Target, the SpoVT-AbrB domain-containing protein of Turicibacter sanguinis: MERQFDCQGRLTLPAEMRSKLGIKESDNLYIGLSGNVIYISKDKVTDFISRKVDVHGRISIPIEFKRTLSISDESLVHCELETDLIRITRSNVCCAMCGKMSDVITFKDVRICYSCIKEIKLRKF

Starting nanobody (VHH), numbered sequentially along the chain: QLQLVESGGGLVQAGGSMRLSCAASRSFINYDMGWHRQAPGKQRELVAKIAGDETDYADSVKGRFTISRDNTKNTVYLQMNSLKVEDTAVYYCAAERPHLNLEYWGQGTQVTVSS

This is the structural model for those sequences.
């Protein structure tokens, strides 16, 4: 399932996944990064960061994880339920460099936005 | 909450066989499954591990014990043959998520091997 961050950097967890895992408002969820994947667990996990779920099923993703995955406010992320964890990866329909969804072209099977192309063209090689 | 419940333990004569079962409350397909044991006054030790199709065993049980799993029944087995008095312990089922510090443990089942 594809999801987008809101203007405050929160991610709405898919309702089906929240229902399957029994995630309710004000629950603490545990968020970690491993191998370019953000994992969300209802169970405590060593070295995961705790965040509360709000009334709309949204959760704040740590900024350092977003930076590692090159996720911006316009980024689309892929949410997948893997047994008992929610896996969040950068959507492969987005720009591979910045995660932007708009104005994206395909170059050698990689998606790249015009904004990133323009930045590359302005650099001296 | 992945719950693990062991069964099949009990009293057995030396040289005998026993099969332990570990029932999971939901799928463990993304987990490494293992059996551990703890004898009185000793530290818990790994006995057998199954990760995908690969198995690994402690040297003390190689050739005597076999770990297997049935993903359709969410169950892991430990077949124990040629049992020795030294195999007497509480046996625990464990599930570990690869690359994460996420693990679950059963409550254990007693295995007692008498001479």

Nothing was measured in a lab; all structures and outcomes are computational predictions.

## Trial 1: Y104->R

Y104, in the binder's CDR3, lay against target D43 and hydrogen bonded to it. Mutating it to arginine was expected to reduce affinity, and the starting design remained the incumbent, the best so far.

The variant could not be placed reliably on the target. Although arginine complements an aspartate in charge, its flexible chain may have been a poor substitute for a flat ring that holds a hydroxyl in position.

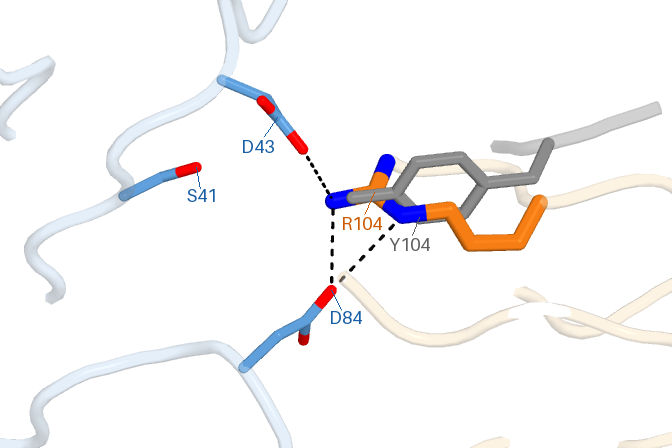
Y104->R beside target S41, D43 and D84, with the old side chain in gray, the new one in orange and target residues in blue. Here and below, any dashes link polar atoms that lie close in one sampled model; the description keeps to bonds found in a majority of the models.

## Trial 2: N30->Y

In CDR1, binder N30 rested against target E82 and hydrogen bonded to T83. With tyrosine in its place, the design scored below the incumbent, and N30 stayed.

No dependable binding geometry emerged. A short polar side chain can form a hydrogen bond at close range, whereas tyrosine carries its hydroxyl much farther out and may have been too large for this spot.

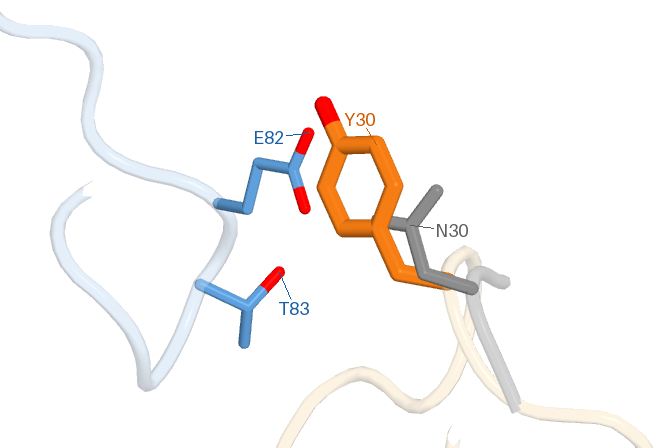
N30->Y with target E82 and T83.

## Trial 3: R97->Y

R97 in the binder's CDR3 formed salt bridges with target E82 and D84 and lay along E82 and L85. The tyrosine variant scored about level with the incumbent and was not adopted.

Y97 sat against target Y39 and L85 and hydrogen bonded to E82. The salt bridges were apparently replaceable, perhaps because ring packing and a neutral hydrogen bond made up for them.

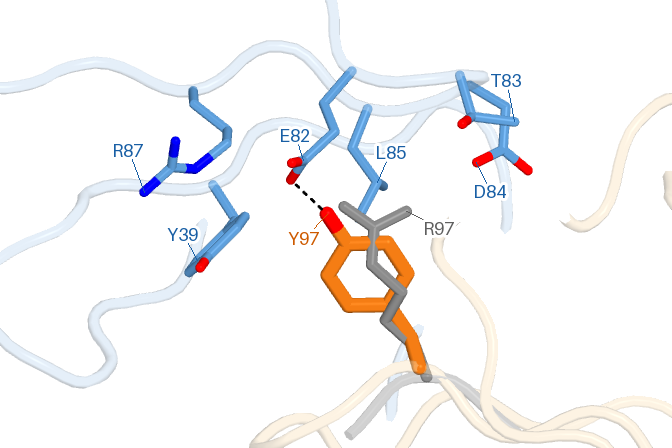
R97->Y among target Y39, E82, T83, D84, L85 and R87.

## Trial 4: R97->I

Isoleucine was next to replace binder R97, the partner of target E82, D84 and L85. This mutation was expected to reduce affinity and was dropped.

The modelled complex was too uncertain to assign new contacts. Isoleucine offers a hydrophobic surface but cannot hydrogen bond through its side chain, so the loss of a polar link to target E82 was a plausible cause.

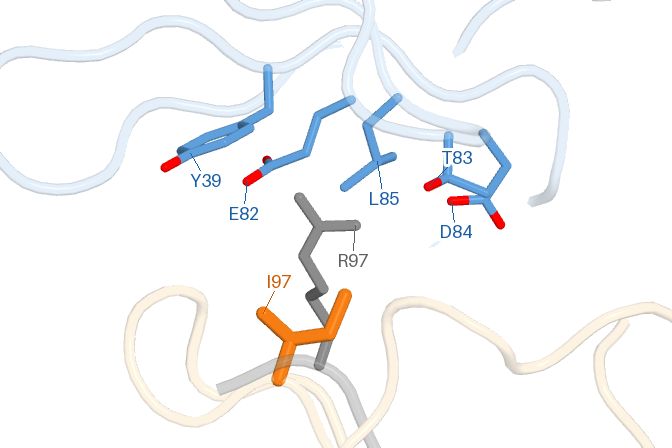
R97->I near target Y39, E82, T83, D84 and L85.

## Trial 5: R97->L

Binder R97, with its salt bridges to target E82 and D84 and its contact with L85, was changed to leucine. The variant scored below the incumbent, which kept its arginine.

Again the binder's placement was unresolved. Leucine and isoleucine branch differently yet both lost ground, suggesting that hydrophobic bulk alone was insufficient here. Arginine and tyrosine could each donate a hydrogen bond to target E82.

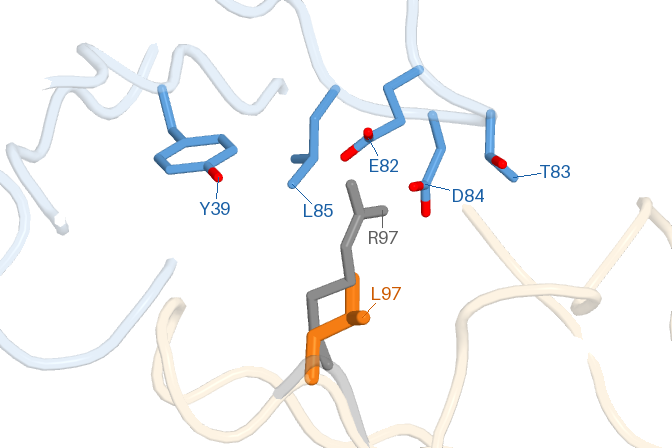
R97->L laid onto the incumbent's pose, with target Y39, E82, T83, D84 and L85.

## Trial 6: S27->H

S27 in the binder's CDR1 only grazed target T83. Histidine at this position was expected to reduce affinity, so serine was retained.

The prediction gave no trustworthy arrangement of the chains, and so faint an original contact does little to explain the result. The larger ring may have crowded the target loop or altered the shape of CDR1.

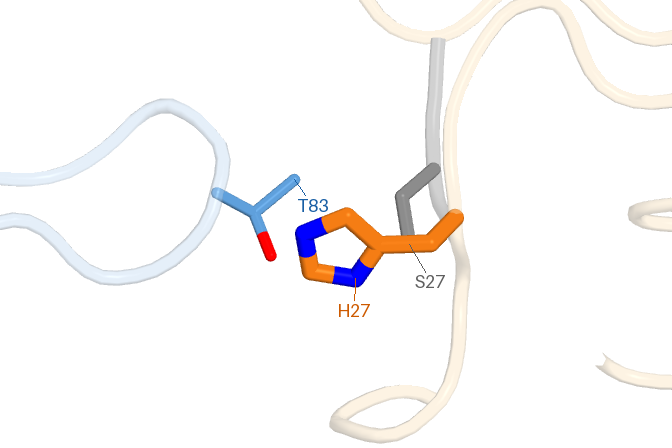
S27->H next to target T83.

## Trial 7: H99->L

A backbone hydrogen bond linked H99, in the binder's CDR3, to target S34. The leucine variant scored below the incumbent and was set aside.

Its contacts could not be read with confidence. A bond involving the backbone can survive a side-chain change, so the cause was unclear. Histidine's flat, polar ring may have helped seat this part of the loop.

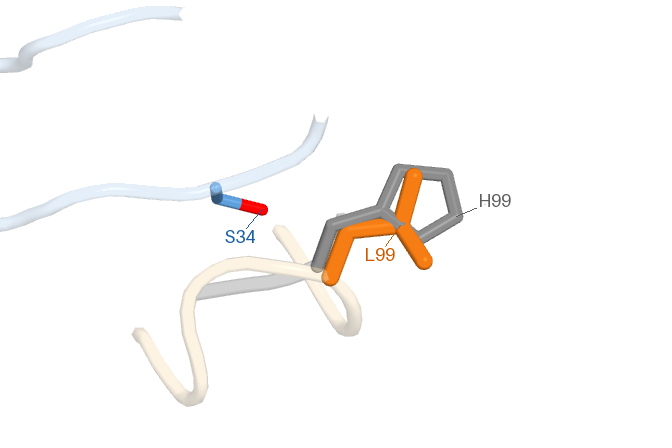
H99->L next to target S34.

## Trial 8: L102->R

Binder L102, also in CDR3, nestled against target V45 and L85. Exchanging it for arginine was expected to reduce affinity, and the incumbent stood.

No convincing bound position was found. Valine and leucine offer nothing to stabilize a charge, so arginine probably fitted this hydrophobic patch poorly, despite the acidic target residues nearby.

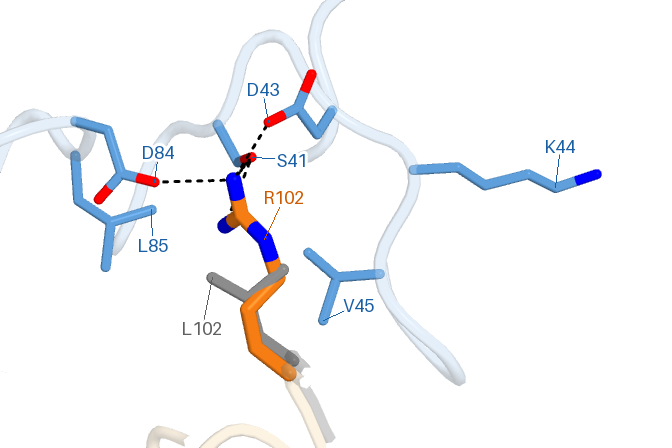
L102->R among target S41, D43, K44, V45, D84 and L85.

## Trial 9: N30->T

This trial put threonine in place of binder N30, which touched target E82 and hydrogen bonded to T83. It scored below the incumbent and was not carried forward.

The resulting interface was poorly defined. Threonine is small and polar, but it branches right beside the backbone, which may have caused crowding or turned its hydroxyl away from target T83.

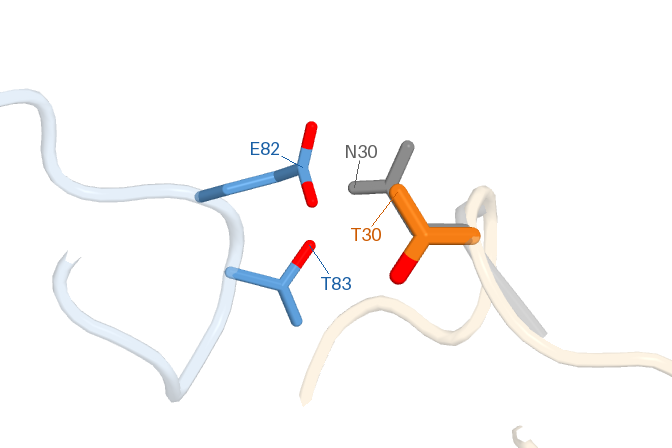
N30->T superimposed on the incumbent's pose, with target E82 and T83.

## Trial 10: L100->I

L100 in the binder's CDR3 leaned on the target's aromatic Y39 and F48. The change to isoleucine was expected to enhance affinity, and this variant became the incumbent.

I100 kept both aromatic partners. Elsewhere, binder N101 lost its packing against target T46, and binder L102 lost its contact with target L85. The contacts therefore did not explain the gain. Isoleucine's branching may have fitted the surface better or steadied the loop.

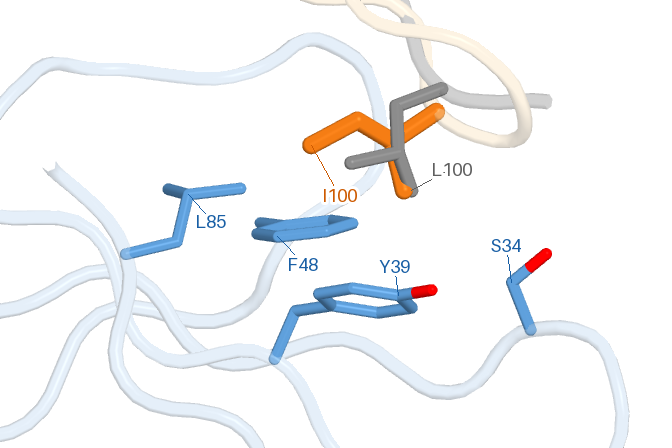
L100->I with target S34, Y39, F48 and L85.

## Trial 11: N30->S

With I100 in place, binder N30 still contacted target E82 and T83, and it was mutated to serine. Expected affinity was essentially unchanged, so the incumbent kept asparagine.

S30 reproduced both the packing against target E82 and the hydrogen bond to T83, while binder N101 regained its packing against target T46. Taken with the tyrosine and threonine results, this suggested a need for a compact polar side chain with no branch next to the backbone.

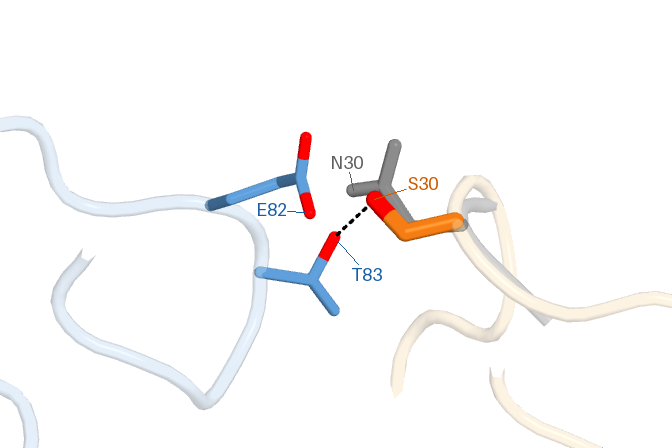
N30->S beside target E82 and T83.

## Trial 12: I100->W

Binder I100, lying against target Y39 and F48, was replaced with tryptophan. The variant scored far below the incumbent, and isoleucine stayed.

The prediction did not settle on a credible complex. Aromatic neighbours can make another ring look attractive, but the space probably suited something the size of leucine or isoleucine and could not take a bulky indole.

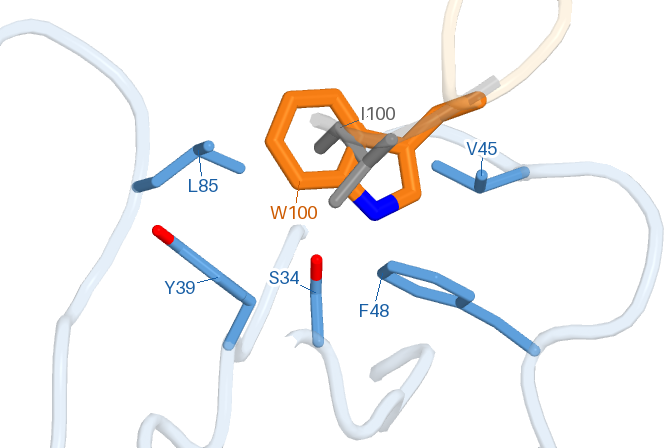
I100->W among target S34, Y39, V45, F48 and L85.

## Trial 13: R26->Y

R26 in the binder's CDR1 had touched target D84 in the starting design but made no consistent target contact in the incumbent. With tyrosine there, the design scored above the incumbent and replaced it, carrying both Y26 and I100.

Y26 lay against target T83 and D84 and hydrogen bonded to D84. The gain likely came from exchanging a mobile side chain for a ring that could cover the loop while presenting a hydroxyl to it.

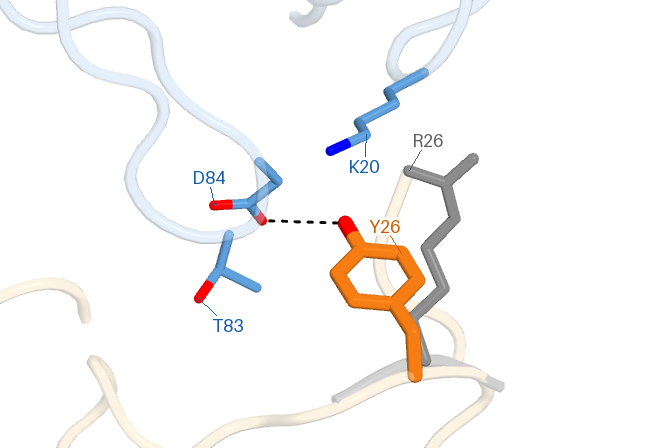
R26->Y with target K20, T83 and D84.

## Trial 14: R97->H

Binder R97 now hydrogen bonded to the backbone of target E82, besides packing against E82 and L85 and forming salt bridges with E82 and D84. Mutation to histidine was expected to enhance affinity, and H97 joined Y26 and I100 in the incumbent.

H97 contacted target Y39 and L85 and hydrogen bonded to E82. Binder H99 also gained contact with target Y39, as did binder I100 with target L85. The compact ring may have preserved the polar link while letting CDR3 settle closer. Tyrosine had made similar contacts without a gain, but in an earlier background, so the two rings were not directly compared.

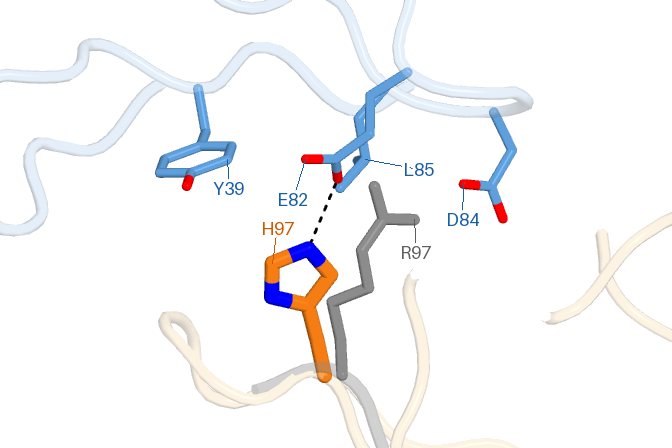
R97->H near target Y39, E82, D84 and L85.

## Trial 15: Y31->D

Y31 in the binder's CDR1 pressed against target D84 and hydrogen bonded to it. Aspartate here was expected to reduce affinity sharply, and the mutation was discarded.

D31 had no lasting contact with the target. Binder Y26 lost its packing and hydrogen bond with target D84, and binder Q1 lost its packing against target D43. Target D84 instead touched binder L2 and hydrogen bonded to binder Y104. Removing the ring and placing a negative charge near an acidic loop probably disturbed the surrounding interface.

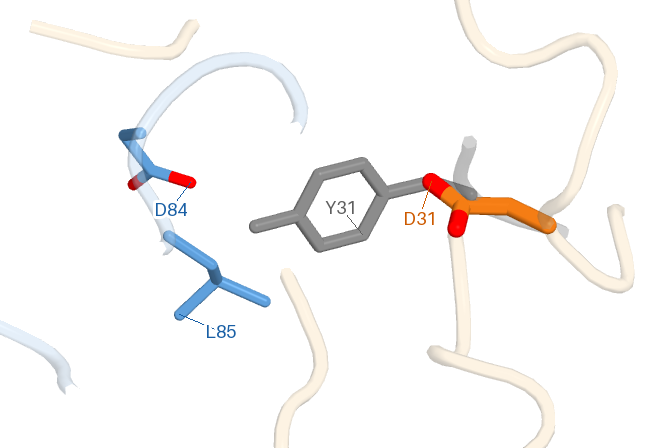
Y31->D beside target D84 and L85.

## Trial 16: L102->Y

Tyrosine was substituted for binder L102, which in the incumbent touched target V45 and L85. This design scored far below the incumbent, so leucine remained.

Y102 kept those partners and added packing and a hydrogen bond with target D84. However, binder I100 lost contact with target L85, and the backbone-to-backbone hydrogen bond between binder N101 and target T46 disappeared. The larger side chain may have displaced CDR3, costing more than its own new contacts were worth.

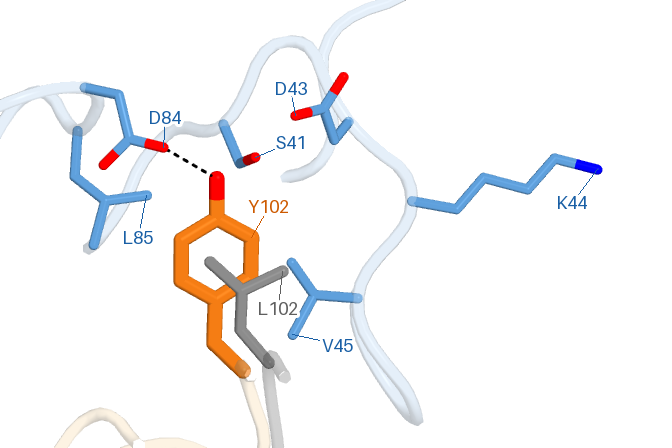
L102->Y among target S41, D43, K44, V45, D84 and L85.

## Final design and target preferences

The best design combined R26->Y/R97->H/L100->I: QLQLVESGGGLVQAGGSMRLSCAASYSFINYDMGWHRQAPGKQRELVAKIAGDETDYADSVKGRFTISRDNTKNTVYLQMNSLKVEDTAVYYCAAEHPHINLEYWGQGTQVTVSS

It scored far above the starting design, and its interface was predicted with moderate confidence.

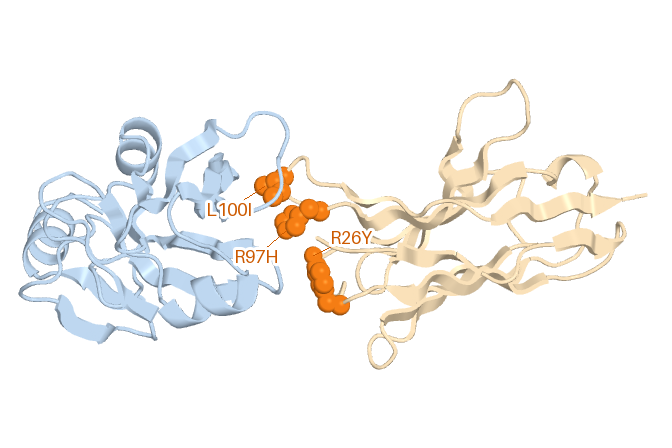
The whole final complex, with the target in pale blue, the binder in pale orange and the side chains from R26->Y/R97->H/L100->I as orange spheres.

The predictions favored a binder whose CDR3 covered the target's Y39, V45, F48 and L85 with medium-sized aliphatic side chains: isoleucine at binder position 100 and leucine at 102. Position 97 did best with a side chain that could both pack and hydrogen bond to target E82, with histidine preferred. Binder H99 and N101 tied the loop to target S34 and T46 through backbone hydrogen bonds, though N101 was never varied.

Around the target's acidic loops, the predictions favored tyrosines that combined packing with a hydrogen bond, at binder positions 26 and 31 for target D84 and at 104 for target D43. Binder position 30 accepted asparagine or serine, and 27 was better left as serine.

The changes they disfavored were extra bulk at binder positions 27, 30, 100 and 102, threonine at 30, purely aliphatic side chains at 97 and 99, aspartate at 31, and arginine at 102 or 104. Acidic as this site is, a close fit with neutral hydrogen bond donors appeared to serve it better than added positive charge.